Reading a nanobody interface with CheX

The starting design is a 122-residue nanobody modelled against chemotaxis protein CheX from Breoghania, possibly just one domain of it. Its CDR2 loop lies along the target's N-terminal strand and reaches a neighboring helix, which CDR1 and CDR3 also touch. All structures and binding effects here are computed predictions, not measurements.

Target: MLIINLPEHLDIEAASDLKATLTAEDGGDRAVCVNAQQVSRVGTACIQVLLSAGRSLSTEGRTFTINAPSPAFLAACADLGLVEELQRWSTD

Starting design: QVQLVETGGGLVQAGGSLRLSCAASGNTSSINVMGWYRQAPGKQRELVAAISRRGITYYADSVQGRFTISRDNAKNAVYLQMNSLTPEDTAVYFCNAIALRGGPLGGPKFYWGQGTQVTVSS

Numbering runs sequentially along each chain, not by an antibody scheme. Binder T57, Y59 and D61 form backbone hydrogen bonds with target N5, I3 and M1, while binder I56 and Y58 cover nonpolar residues of the strand, the helix and the loop between them. Each round changes the baseline, the best design so far.

Is predicted binding worse or better with I56A in CDR2 and L100F in CDR3? Much worse. Binder I56 covers target P7, A14 and L18, and L100 touches target S16, D17 and A20, but the variant has no reliable pose. Alanine may leave a cavity, or phenylalanine may crowd the helix; this pair cannot tell us which.

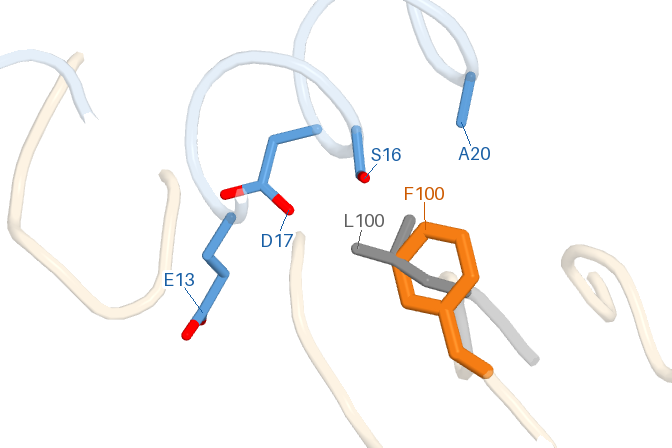
L100F near target S16, D17 and A20, laid onto the earlier pose, with the old side chain gray, the new one orange and the target blue. Only one of the repeated predictions is pictured each time, with dashes for its possible hydrogen bonds; the discussion ignores those that don't recur across predictions.

Gain, loss or no change from R54S in CDR2? A predicted gain. Arginine forms salt bridges with target D11 and E13; serine gives these up, keeps contact with A14 and hydrogen-bonds to D17. A short polar group may suit this spot better than a long, flexible one. R54S joins the baseline.

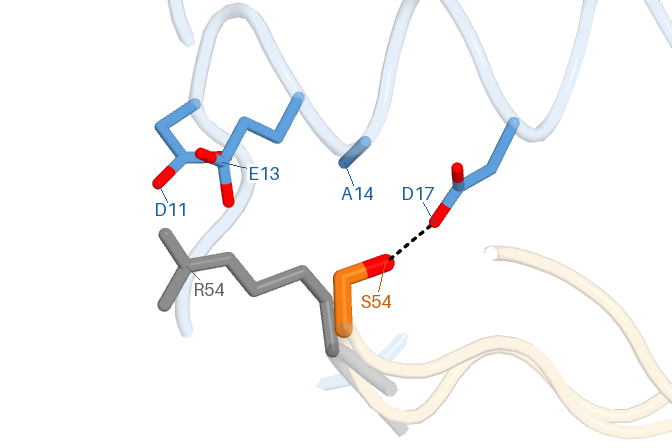
R54S beside target D11, E13, A14 and D17.

Would I56F be a step backward? Yes, modelled binding worsens greatly. The ring retains isoleucine's contacts with target P7, L10, A14 and L18 and adds L6, but binder V33 and L100 each lose a helix contact. The extra bulk may shift the binder.

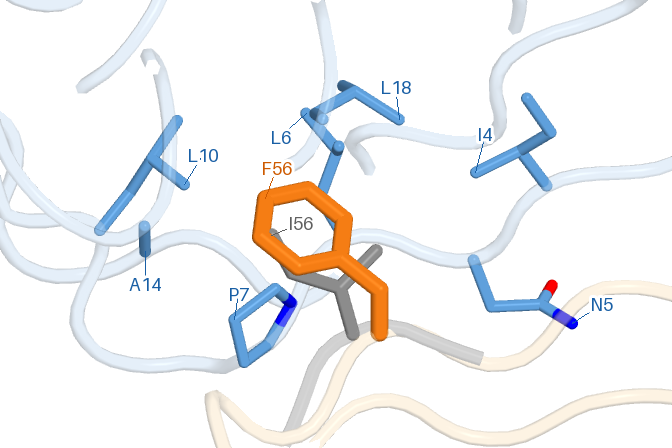
I56F among target L6, P7, L10, A14 and L18.

Suppose someone swaps in V33N in CDR1. Would that be an upgrade? No, a predicted downgrade. Valine rests against target D17, whereas asparagine hydrogen-bonds to T21, and binder I56 and L100 lose contacts. The new bond may not repay the cost of burying a polar group.

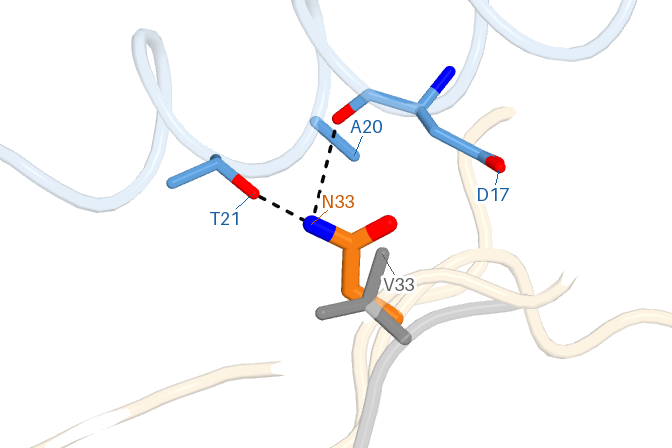
V33N near target D17 and T21.

Is binding expected to be worse or better with Y59W in CDR2 and F110H in CDR3? Better. Position 59 keeps its backbone bond to target I3, and 110 still touches A24. Elsewhere, binder N32 and R53 engage target D17, while hydrogen bonds from binder L47 and T57 disappear. Neither substitution can be credited alone, and both enter the baseline.

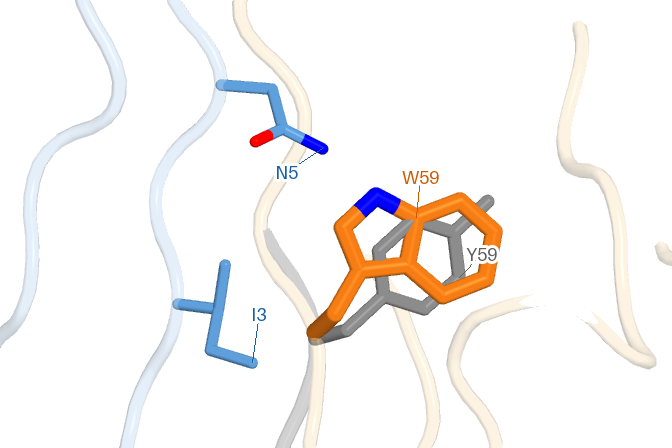
Y59W beside target I3 and N5.

Does S52K in CDR2 bring a gain, a loss or no change? A large predicted loss. Serine sits against target D17, and with lysine the model finds no dependable placement. The opposite charges look attractive, but there is probably too little room.

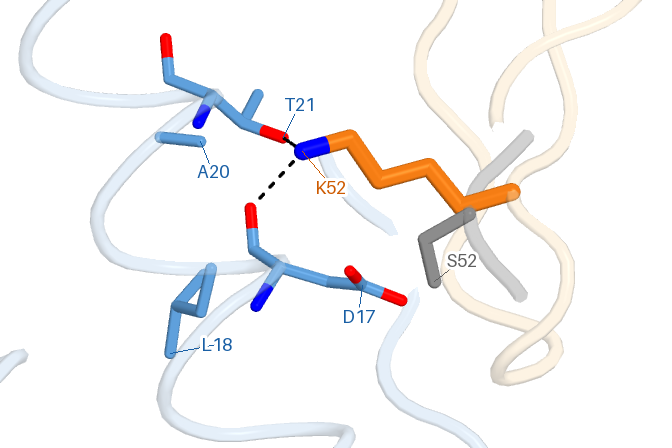
S52K near target D17, L18, A20 and T21.

Would I56F set this newer baseline back? Yes, computed binding again worsens sharply. The ring adds target L6 as before, while binder N32 and R53 lose contacts with the helix. The repeat supports a poor fit for phenylalanine.

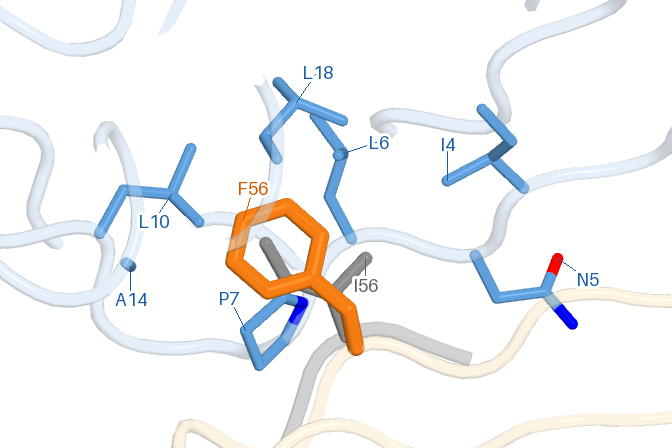
I56F against target L6, P7, L10, A14 and L18.

Suppose V33Y goes in. Is that an upgrade? No, a large predicted downgrade. Valine now only grazes target D17 and T21, and tyrosine grazes just T21. Neighboring binder N32 loses its hold on D17 and A20, suggesting that the ring displaces CDR1.

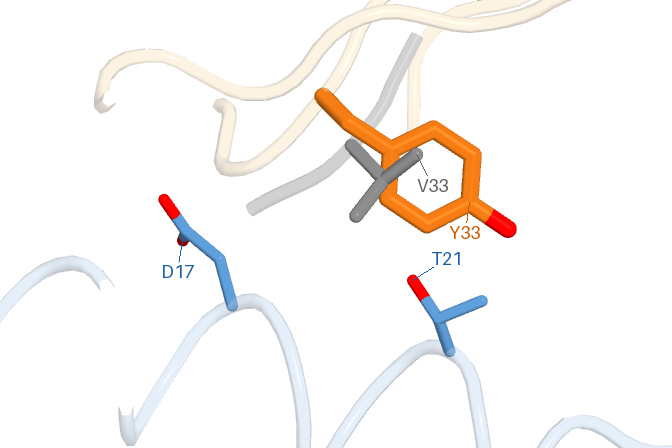
V33Y near target D17 and T21.

Is modelled binding worse or better with Y58P in CDR2? Neither; it is about unchanged, and the baseline stays. Tyrosine covers target I4, L18 and T21 and hydrogen-bonds to T21, while proline keeps only a contact with T21. The contacts do not explain why losing so much costs so little.

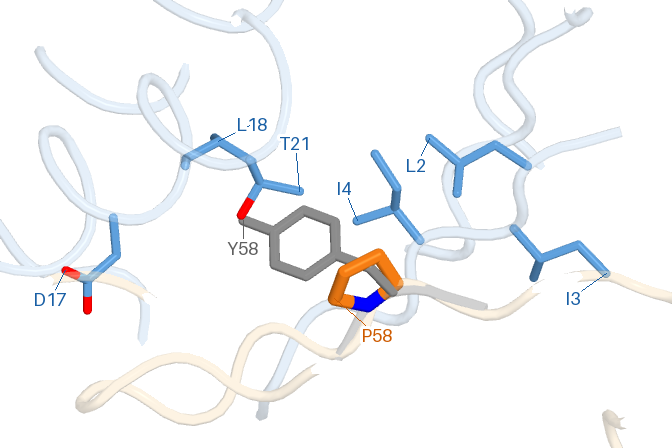
Y58P near target I4, L18 and T21.

Gain, loss or no change from W59Y with L100F? Essentially no predicted change, so neither is kept. The backbone bond to target I3 survives, and position 100 trades target K19 for D17 and T21 while keeping A20. Binder N32 loses contacts as L47 and T57 regain hydrogen bonds. Tolerance of L100F here points toward I56A as the first round's problem, although the background differs.

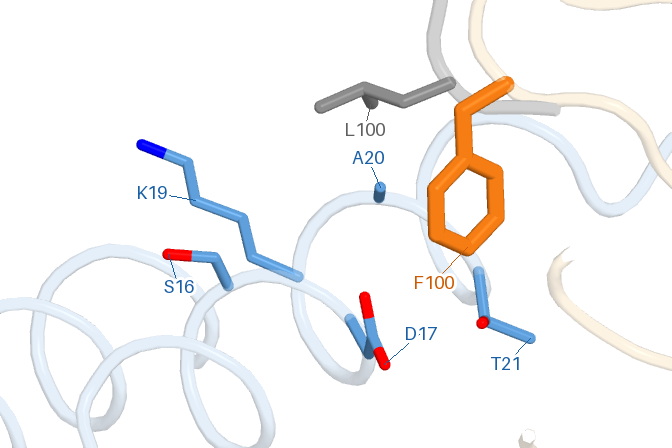
L100F near target D17, K19, A20 and T21.

Would I56P be a step backward? Yes, predicted binding worsens. Proline touches target P7 and A14 but gives up L10 and L18, so it probably underfills the space isoleucine occupies.

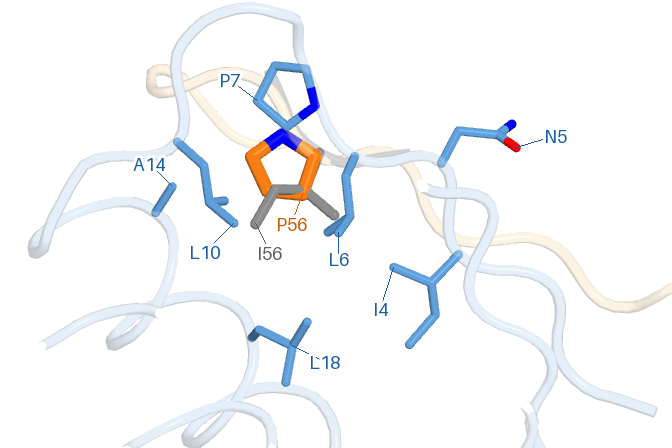
I56P near target P7, L10, A14 and L18.

Suppose S54D and W59Y go in together. Would binding be upgraded? No, the prediction is a steep downgrade. Serine's hydrogen bonds to target D17 and the backbone pairing at 59 give way to an uncertain pose. Since earlier designs accommodate Y59, the likelier cause is aspartate approaching the acidic target residues D11, E13 and D17.

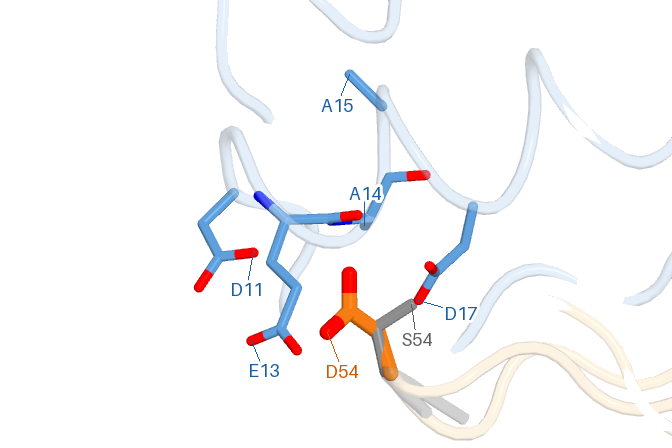
S54D near target D11, E13 and D17, laid onto the earlier pose.

Is computed binding worse or better with I56Y? Far worse. Isoleucine nestles among target P7, L10, A14 and L18, but tyrosine yields no trustworthy pose. It plausibly repeats phenylalanine's crowding and adds a hydroxyl to a nonpolar site.

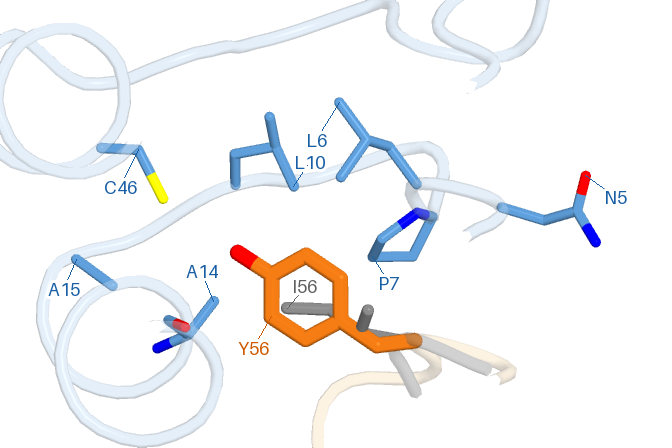
I56Y near target L6, P7, L10 and A14.

Gain, loss or no change from I56L? A large predicted loss. Leucine touches target L6 instead of L10, and binder N32 loses its contacts with D17 and A20. The two side chains are isomers, so the position of the branch seems to matter as well as size.

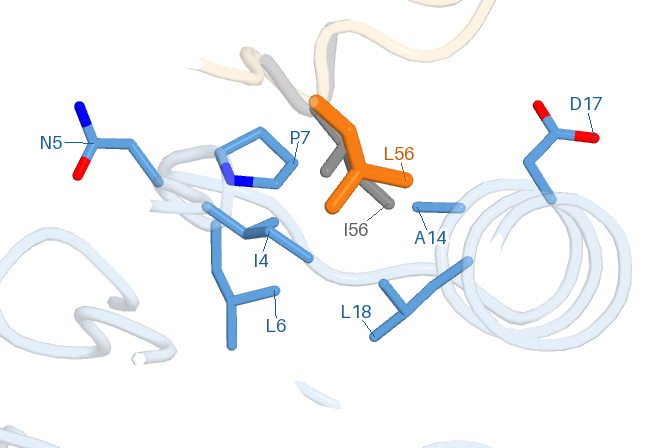
I56L near target L6, P7, A14 and L18.

Would G55N in CDR2 be a step backward? No, the prediction is more like standing still. Glycine and asparagine both merely brush target N5 and P7. Binder R53 and Y58 each lose a hydrogen bond at little apparent cost, and the baseline stays.

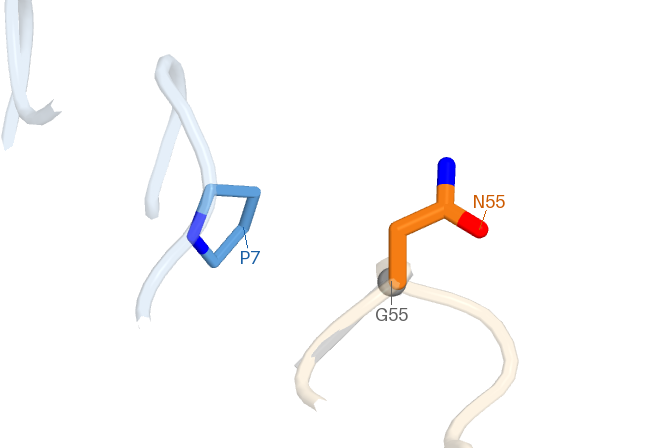
G55N beside target P7.

Suppose G55L is used instead. Is that an upgrade? No, more of a wash in the model, and it is not kept. Leucine also just skims target N5 and P7. Similar results for polar and nonpolar side chains suggest that this position is largely exposed.

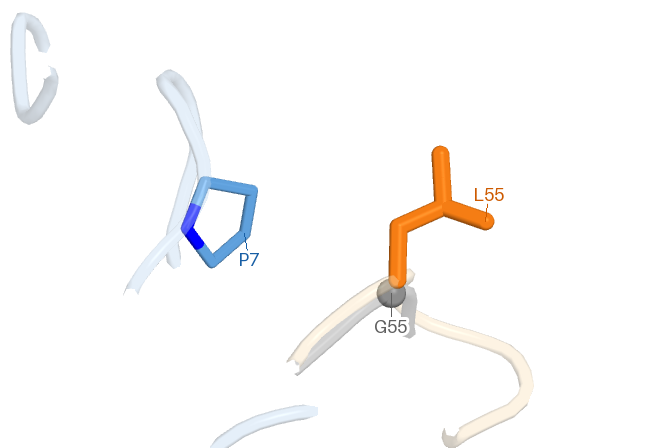
G55L beside target P7.

Is predicted binding worse or better with T57I in CDR2? Worse. The backbone bond to target N5 remains, but binder R53 and S54 lose backbone bonds to D17. The larger, nonpolar side chain may nudge the loop out of place.

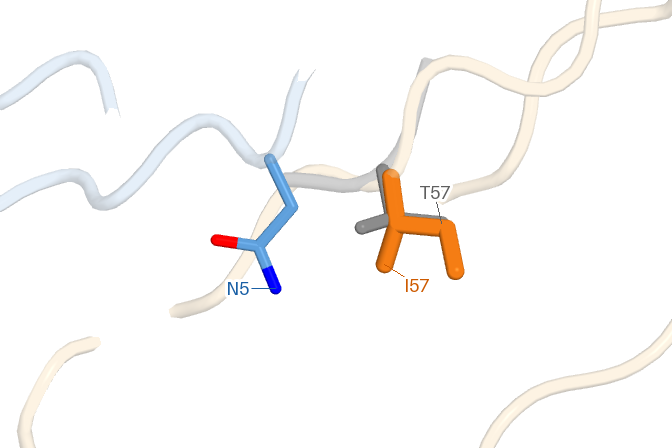
T57I beside target N5.

Gain, loss or no change from S54E with W59Y? A large predicted loss. The baseline's bonds from binder 54 to target D17 and from 59 to I3 cannot be followed, because the pose becomes unreliable. A second acid failing at 54 supports charge repulsion, though neither acid is tested alone.

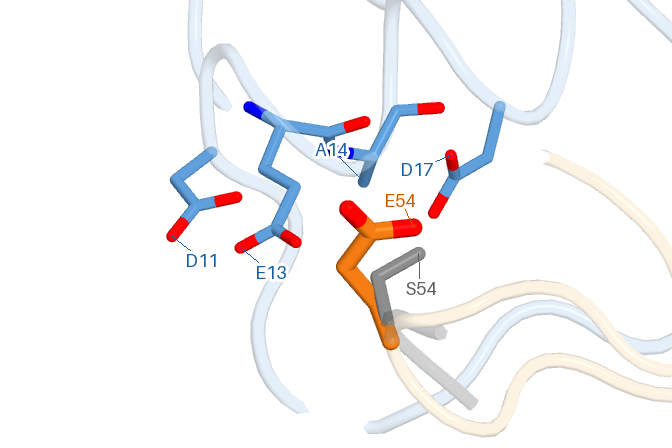
S54E near target D11, E13 and D17, laid onto the earlier pose.

Would N32L in CDR1 be a step backward? No, a predicted step forward. Asparagine hydrogen-bonds to target S16 and D17, while leucine only brushes them and A20. Binder R53 now lies against D17, I98 against T21 and P108 against A20, so the benefit may come from neighbors settling onto the helix. N32L is kept.

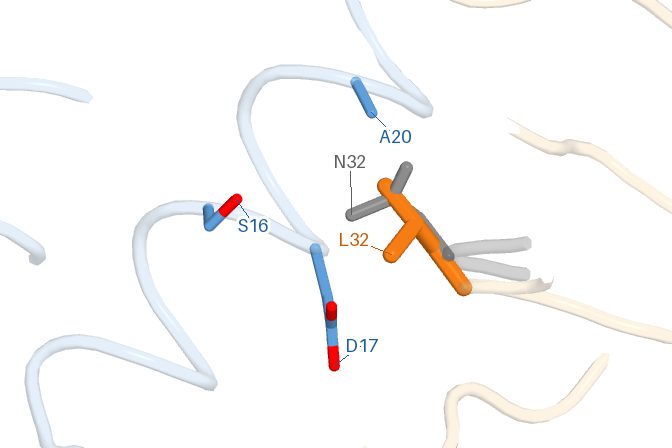
N32L near target S16, D17 and A20.

The best design carries N32L, R54S, Y59W and F110H. It is predicted to bind far better than the start, with a confidently modelled interface.

Final design: QVQLVETGGGLVQAGGSLRLSCAASGNTSSILVMGWYRQAPGKQRELVAAISRSGITYWADSVQGRFTISRDNAKNAVYLQMNSLTPEDTAVYFCNAIALRGGPLGGPKHYWGQGTQVTVSS

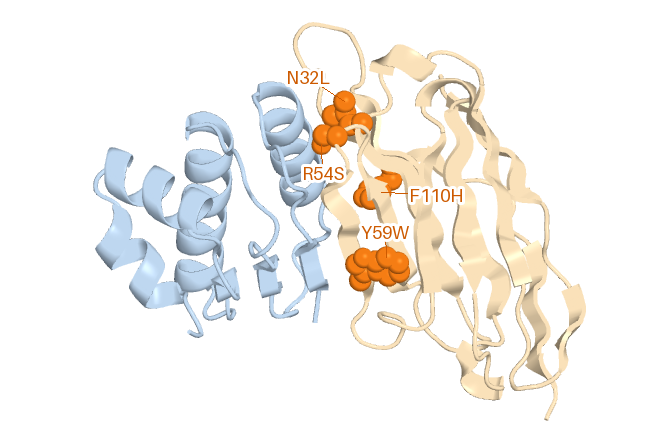
The final complex, with the target pale blue, the binder pale orange and side chains that differ from the start as orange spheres.

The predictions favor a binder that pairs its backbone with the target's N-terminal strand and fits closely along the helix. Binder 57, 59 and 61 make that pairing with target N5, I3 and M1, with threonine preferred over isoleucine at 57 and either tested aromatic accommodated at 59. The most demanding position is binder 56, where isoleucine fills the patch formed by target P7, L10, A14 and L18; leucine, proline and aromatics all fare worse.

Around target D17, the models favor small serines at binder 52 and 54, with R53 forming salt bridges to target E13 and D17. Leucine at 32 and valine at 33 suit CDR1, while binder I98, P108 and H110 cover the helix from target A20 to A24. Positions 55 and 58 tolerate the changes tried. The predictions argue against lysine at 52, asparagine or tyrosine at 33 and, probably, any acid at 54.